User: Here is a nanobody and its target, an Smr domain-containing protein from a Spirochaetota bacterium.

Target: MIKGNTDNSDEYIIIELSDTIDLHCFHPKDIKGILDEFLDNALTKRYKKVEIIHGKGKSVNKSIVHNYLKQDPRIINFFDKPGNWGTTVVILKNGE

Starting nanobody: QVQLQESGGGLVQPGGSLRLSCTASESIDSFRTMGWYRQISGKERELVARIYRILGTADYSDSVKGRFTITRDNTKNTVYLQMNSLKRGDTAVYYCNARRPVDGEREDIWGQGTQVTVSS

This is the structural model for those sequences.
Amino acid sequence: MIKGNTDNSDEYIIIELSDTIDLHCFHPKDIKGILDEFLDNALTKRYKKVEIIHGKGKSVNKSIVHNYLKQDPRIINFFDKPGNWGTTVVILKNGE
Amino acid sequence: QVQLQESGGGLVQPGGSLRLSCTASESIDSFRTMGWYRQISGKERELVARIYRILGTADYSDSVKGRFTITRDNTKNTVYLQMNSLKRGDTAVYYCNARRPVDGEREDIWGQGTQVTVSS
């Protein structure tokens, strides 16, 4: 599986979405859109917690992810995964 | 000024099929998601099916999973909802929805709705 779809007919996602997404293969310009889609899917599937893999340190992807999550009303909280593996844990507003 | 035009609604017997179409006035590549919601009389509008542009997968509500299929055709700027094994409980007004990515806000665009009635 690999590249994100920036042109719908030519780059089709092969795997079904789960509670974890790996952003390494996507262009930074697509990260906001991918997060929007991933979080909508996660809420629809009633996940309470998801993980976003973006890379460590000053990764452009990490900055984009954290700035996005600060503004997203679908989440309760987010934090770095213990062990600092370049992954953000997100707690979703998945209650009724 | 984006417009969504639904078609394909109508009256059908239980167990029958219908295909709804939603054509956008601009390229559907400009939308993050497109999908179908329905409003059963006396209830709030609920998600039926949604297809994601970048990730390419779809979500379905539990009540329609296995019976309904959402697809998209970029060359026609159209999203379809194939509805099989229809039940009386599927009677509703069906609305096409498109969501545009806007910095800091999400913009929802709605069609006018098309009536689906499942009755013998």

How does it sit?

Model: All structures and outcomes here are computed, not measured. Numbering is sequential along each chain, not by an antibody scheme.

The binder lies against a helical, acidic surface. In CDR2, Tyr52, Ile54 and Leu55 pack around target Glu37, which accepts hydrogen bonds from the backbone of binder residues 53 to 55. Binder Arg32 in CDR1 pairs with target Asp36. In CDR3, Arg99 pairs with target Asp40, and Arg106 with both aspartates.

User: What does p.Thr57Val do?

Model: Predicted binding is essentially unchanged, so the starting design remains the parent, the best so far. Valine replaces a hydroxyl with a methyl and packs against target Leu17, which threonine only grazes. Binder Asp59 trades target Asn41 for Lys45, and binder Tyr52 gains a hydrogen bond to target Asp40, without net benefit.

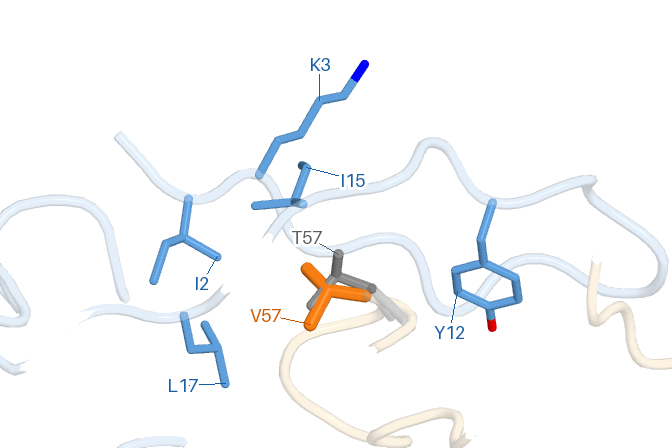
p.Thr57Val near target Ile15 and Leu17, with the old side chain (overlaid on the new pose) gray, the new orange and target residues blue. The close-ups each come from a single predicted structure, whose polar contacts are dashed; only those that persist from model to model count as bonds in the text.

User: And p.Tyr52Gln + p.Leu55Ile + p.Thr57Ile + p.Asp103Pro?

Model: Predicted binding is much weaker. No reliable pose emerges, so only the parent's contacts offer clues. The variant removes the binder's aromatic ring from target Glu37 and Asn41, reshapes the leucine touching target Phe26 and Ile34, and gives up a salt bridge to target Lys32.

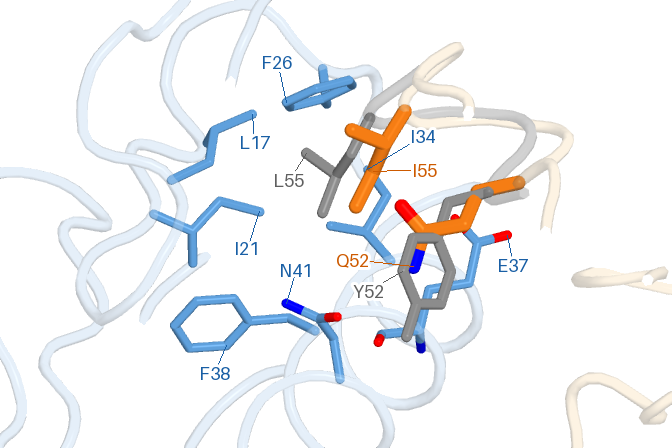
p.Leu55Ile and p.Tyr52Gln with target Phe26, Ile34, Glu37 and Asn41.

User: What about p.Ile54Gly + p.Ala58Thr?

Model: This gives far weaker predicted binding and an uncertain placement. Binder Ala58 has no lasting contact, so the likelier cause is glycine, which removes the packing on target Gly33 and Ile34 and may loosen the backbone holding target Glu37.

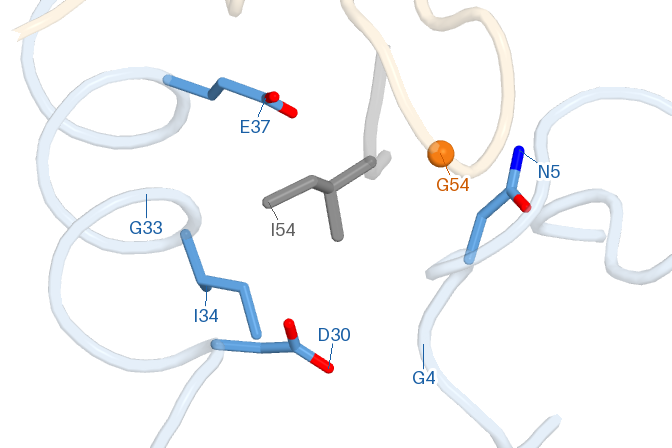
p.Ile54Gly, overlaid on the parent's pose, with target Gly33, Ile34 and Glu37.

User: How does p.Arg32Tyr + p.Ile54Ser + p.Gly56Ile + p.Arg99Asn fare?

Model: Binding is predicted to be much weaker, with no dependable pose. The binder loses arginines that pair with target Asp36 and Asp40, while serine offers less packing surface than isoleucine. No single edit can be blamed.

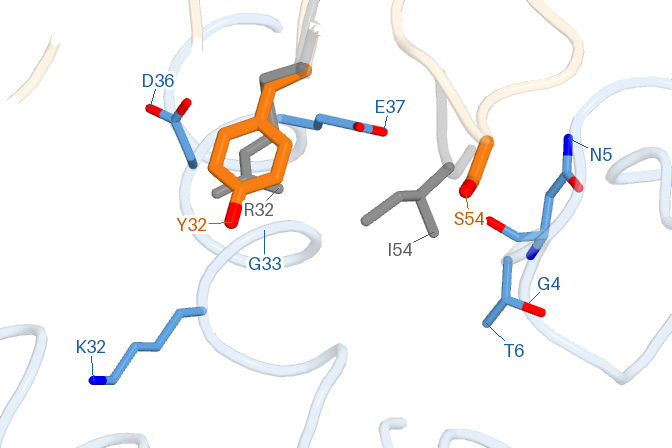
p.Ile54Ser and p.Arg32Tyr, overlaid on the parent's pose, with target Gly33, Asp36 and Glu37.

User: And p.Arg53Met + p.Leu55Met + p.Gly56Arg + p.Arg106Ile?

Model: Predicted binding is far weaker, and the pose is unresolved. Isoleucine cannot reproduce binder Arg106's salt bridges, and the other edits may disturb the CDR2 turn around target Glu37.

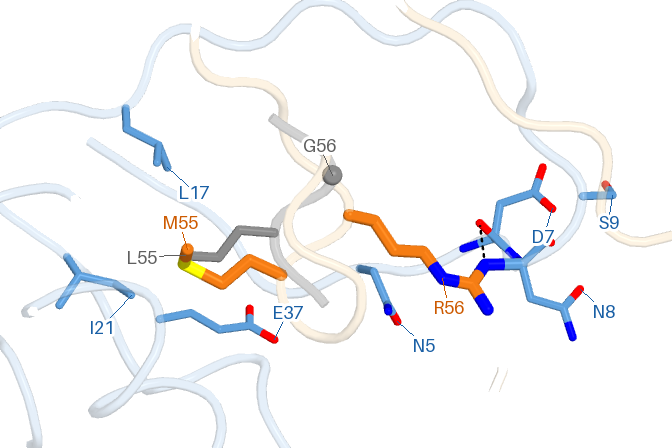
p.Leu55Met and p.Gly56Arg with target Leu17, Ile21 and Glu37.

User: What happens with p.Arg32Tyr + p.Tyr52Met + p.Asp59Asn + p.Asp103Pro?

Model: The prediction is for weaker binding, without a trustworthy pose. The binder's charged partners for target Asp36 and Lys32 disappear, as does the ring lying on target Asn41. Their separate effects are unclear.

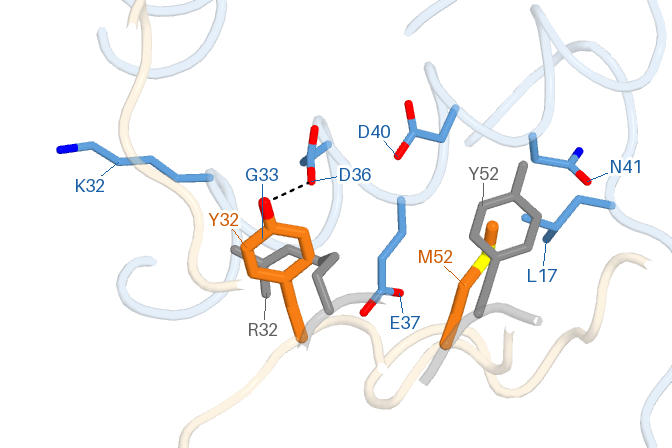
p.Tyr52Met and p.Arg32Tyr with target Asp36, Glu37 and Asn41.

User: And p.Asp59Gly alone?

Model: Predicted binding stays about level. The hydrogen bond to target Asn41 goes, but the pose shifts: binder Arg50 and Tyr52 engage target Asp40, and binder Leu55 reaches target Ile21. These gains may offset the loss.

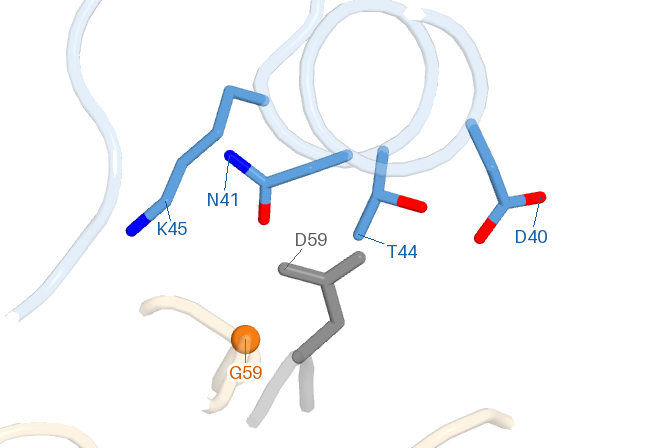
p.Asp59Gly with target Asp40, Asn41, Thr44 and Lys45.

User: What of p.Asp29Asn + p.Tyr52Gln + p.Leu55Asn + p.Asp103Leu?

Model: Much weaker binding is predicted, and no pose is convincing. Polar amides at binder positions 52 and 55 plausibly pack poorly where the tyrosine and leucine sit, and the charge facing target Lys32 is also lost.

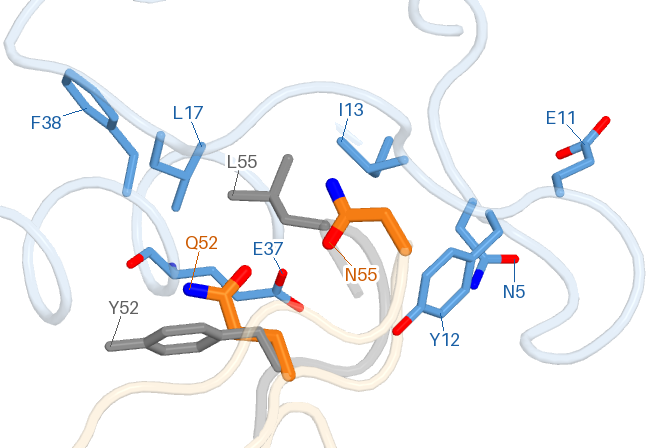
p.Leu55Asn and p.Tyr52Gln, overlaid on the parent's pose, with target Leu17, Glu37 and Phe38.

User: How about p.Ile54Thr?

Model: There is little change in predicted binding. Threonine, branched like isoleucine, keeps the packing on target Gly33 and Ile34, touches target Asp30 and adds a hydrogen bond to target Glu37. Binder Arg53 loses its backbone bond to that glutamate, perhaps cancelling the gain.

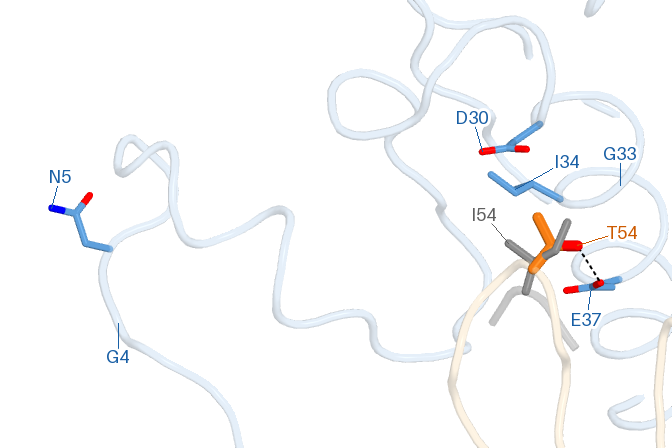
p.Ile54Thr with target Asp30, Gly33, Ile34 and Glu37.

User: And p.Asp29Leu + p.Tyr52Glu + p.Leu55Gly + p.Asp59Pro?

Model: Predicted binding becomes far weaker, with no settled pose. The binder's new glutamate may be repelled by target Glu37 and Asp40, glycine removes the leucine's packing, and proline could distort the backbone.

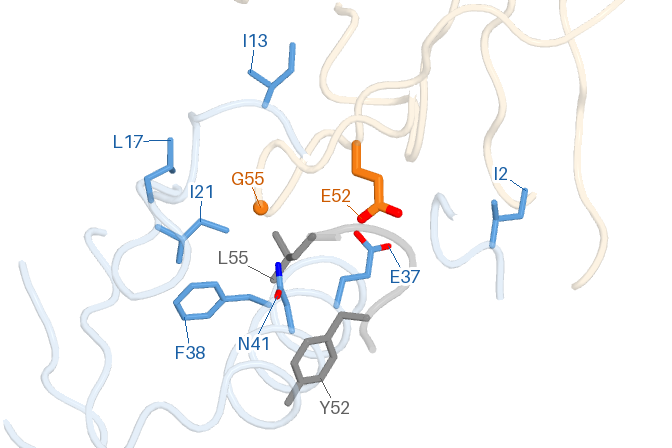
p.Leu55Gly and p.Tyr52Glu with target Leu17, Glu37 and Asn41.

User: What does p.Arg32His + p.Ile54Leu + p.Thr57Ile + p.Ala58Thr do?

Model: Predicted binding is stronger, and this variant becomes the parent. Binder His32 rests on target Glu37, giving up the salt bridge to target Asp36. Binder Leu54 keeps isoleucine's contacts, while Ile57 and Thr58 make no lasting ones. The pose shifts, bringing binder Arg50 and Tyr52 onto target Asp40 and taking binder Leu55 off target Leu17. Similar Asp40 contacts accompany the neutral p.Asp59Gly, so they do not fully explain the gain.

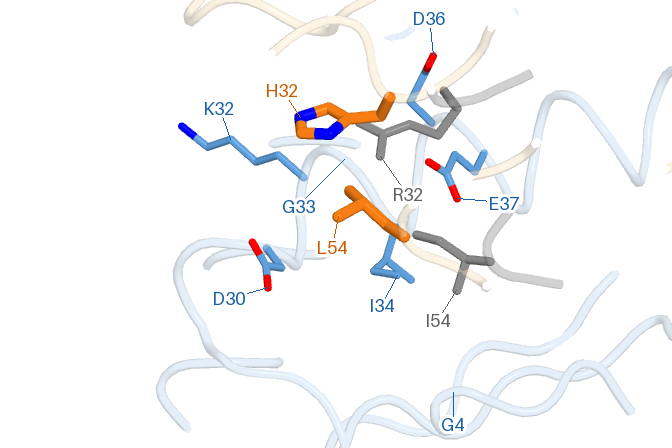
p.Ile54Leu and p.Arg32His with target Gly33, Ile34, Asp36 and Glu37.

User: From that parent, what about p.Ile57Tyr + p.Asp59Thr?

Model: Binding is predicted to be weaker. The tyrosine packs on target Glu16, Leu17 and Asn41 and hydrogen-bonds to target Lys45, but threonine cannot keep the salt bridge that binder Asp59 now makes with that lysine. The pose also moves, separating binder Pro101 from target Asp36. The added contacts apparently fail to compensate.

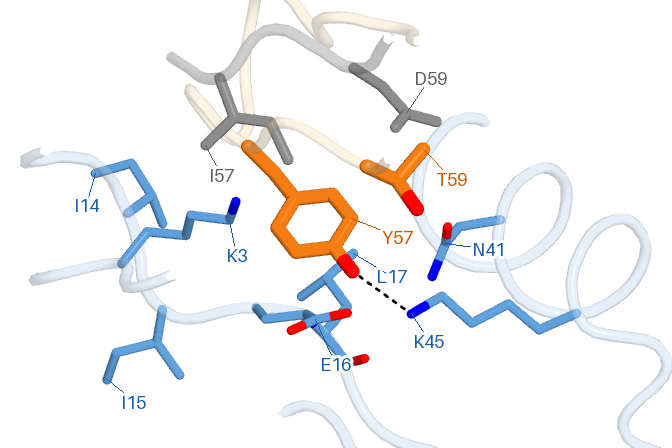
p.Ile57Tyr and p.Asp59Thr with target Glu16, Leu17, Asn41 and Lys45.

User: And p.Pro101His?

Model: This edit makes predicted binding stronger and is carried forward. In CDR3, proline touches only target Asp36, whereas the larger histidine also reaches target Lys32. As the pose adjusts, binder Thr33 hydrogen-bonds to target Glu37 and binder Arg99 pairs with target Asp36. Both the extra reach and the repositioning may help.

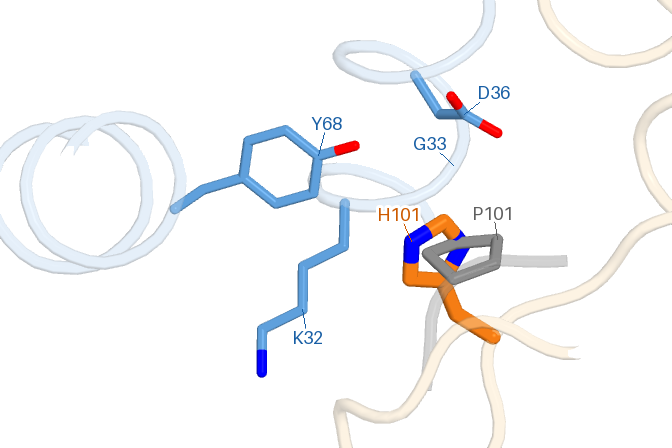
p.Pro101His with target Lys32, Gly33, Asp36 and Tyr68.

User: What comes of p.His32Tyr + p.Gly104Ala?

Model: Stronger binding is predicted, making this the new parent. Like histidine, binder Tyr32 covers target Gly33, Asp36 and Glu37, but it hydrogen-bonds to Asp36 instead of Glu37. Binder Ala104, like glycine, only brushes target Lys32. Binder Leu55 leaves target Ile34, and binder His101 leaves target Asp36. The tyrosine seems the likelier contributor, although it also appears in two weaker variants, and alanine could be stiffening CDR3.

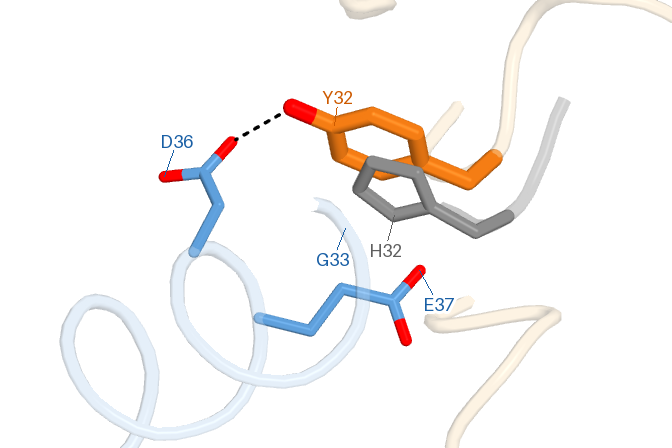
p.His32Tyr with target Gly33, Asp36 and Glu37.

User: And p.Asp103Glu?

Model: Predicted binding hardly moves, so the parent stays. In this pose either acid merely skims target Lys32, suggesting that extra length offers little. Binder Leu55 regains target Ile34 without evident benefit.

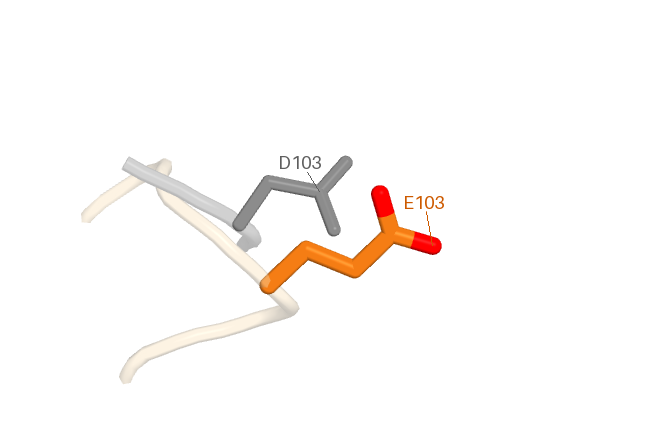
p.Asp103Glu, with no target residue near enough to draw.

User: How does p.Leu55Tyr + p.Asp59Ser + p.Asp103Thr + p.Arg106Glu fare?

Model: It has much weaker predicted binding and no reliable pose. Glutamate puts a negative charge where binder Arg106 pairs with target Asp36, serine forfeits the salt bridge to target Lys45, and tyrosine may crowd target Glu37.

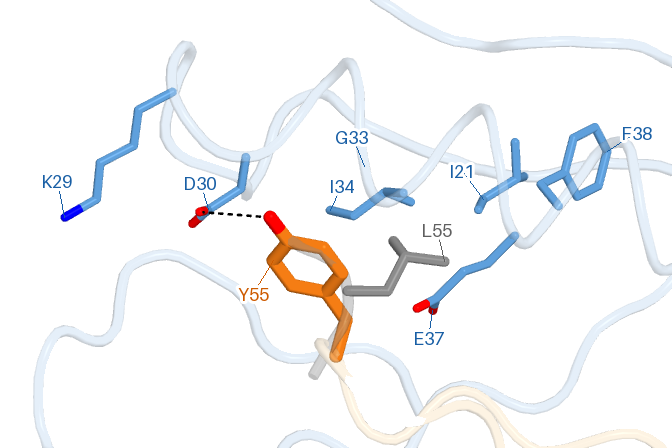
p.Leu55Tyr with target Ile21, Ile34, Glu37 and Phe38.

User: What about p.Leu55Phe + p.Arg99Phe?

Model: Predicted binding is far weaker, with the placement in doubt. The binder loses Arg99's salt bridge to target Asp40, and a rigid ring may fit poorly in the leucine's place. Either could be responsible.

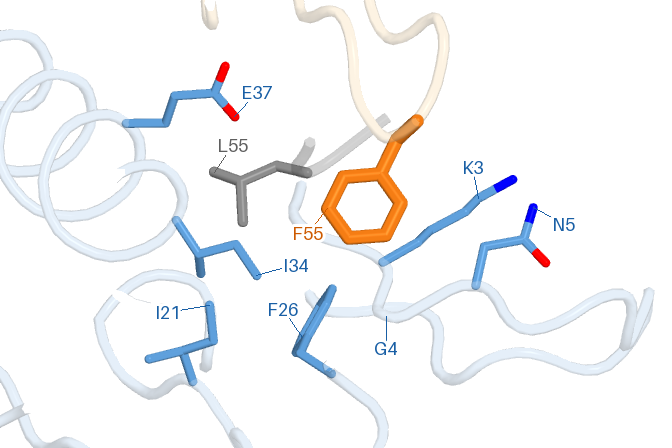
p.Leu55Phe, overlaid on the parent's pose, with target Phe26, Ile34 and Glu37.

User: And p.Tyr32His + p.Arg50Asp + p.Tyr52Asn + p.Leu55Tyr?

Model: The predictions show much weaker binding and no clear pose. Binder Arg50's attraction to target Asp40 presumably turns into repulsion, and asparagine lacks the tyrosine's broad packing surface. Histidine at binder position 32 is tolerated in earlier parents, making it a less likely cause.

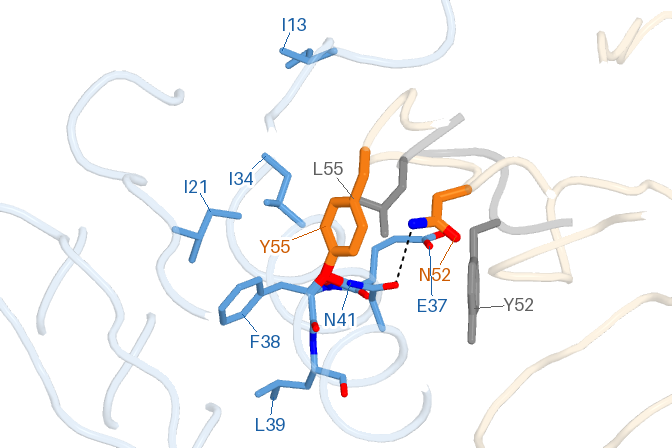
p.Leu55Tyr and p.Tyr52Asn with target Ile34, Glu37, Phe38 and Asn41.

User: Which design is best overall?

Model: Relative to the start, it carries p.Arg32Tyr + p.Ile54Leu + p.Thr57Ile + p.Ala58Thr + p.Pro101His + p.Gly104Ala. Its predicted binding is much stronger, and its modelled interface is confident.

Final nanobody: QVQLQESGGGLVQPGGSLRLSCTASESIDSFYTMGWYRQISGKERELVARIYRLLGITDYSDSVKGRFTITRDNTKNTVYLQMNSLKRGDTAVYYCNARRHVDAEREDIWGQGTQVTVSS

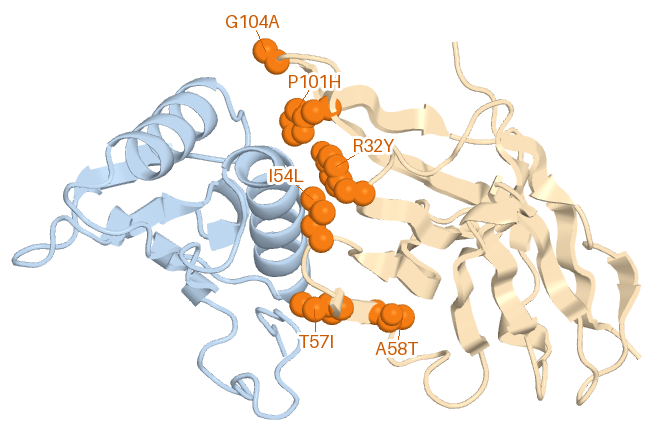
The final complex, with the target pale blue, the binder pale orange and side chains that differ from the start as orange spheres.

User: What does this target want from a binder?

Model: The predictions favor a binder that surrounds target Glu37, with hydrogen bonds from Thr33 and the CDR2 backbone at positions 53 to 55, and packing from Tyr52, Leu54 and Leu55. Binder position 54 accepts leucine, isoleucine or threonine against target Gly33 and Ile34. Rings suit the neighboring helix surface: binder Tyr32 over target Gly33 and Asp36, and binder His101 against target Lys32.

They also favor positive charge facing the aspartates, with binder Arg50 and Arg99 at target Asp40 and binder Arg106 at target Asp36, even though target Arg74 lies nearby. Binder Asp59 pairs with target Lys45, though it is dispensable in the starting design. Binder positions 57 and 103 tolerate conservative edits.

Avoid replacing binder Tyr52 or Leu55, shrinking position 54 to glycine or serine, or removing or reversing those arginine charges. Every variant that does so has weaker predicted binding, but each carries other edits too, so the individual costs remain inferences.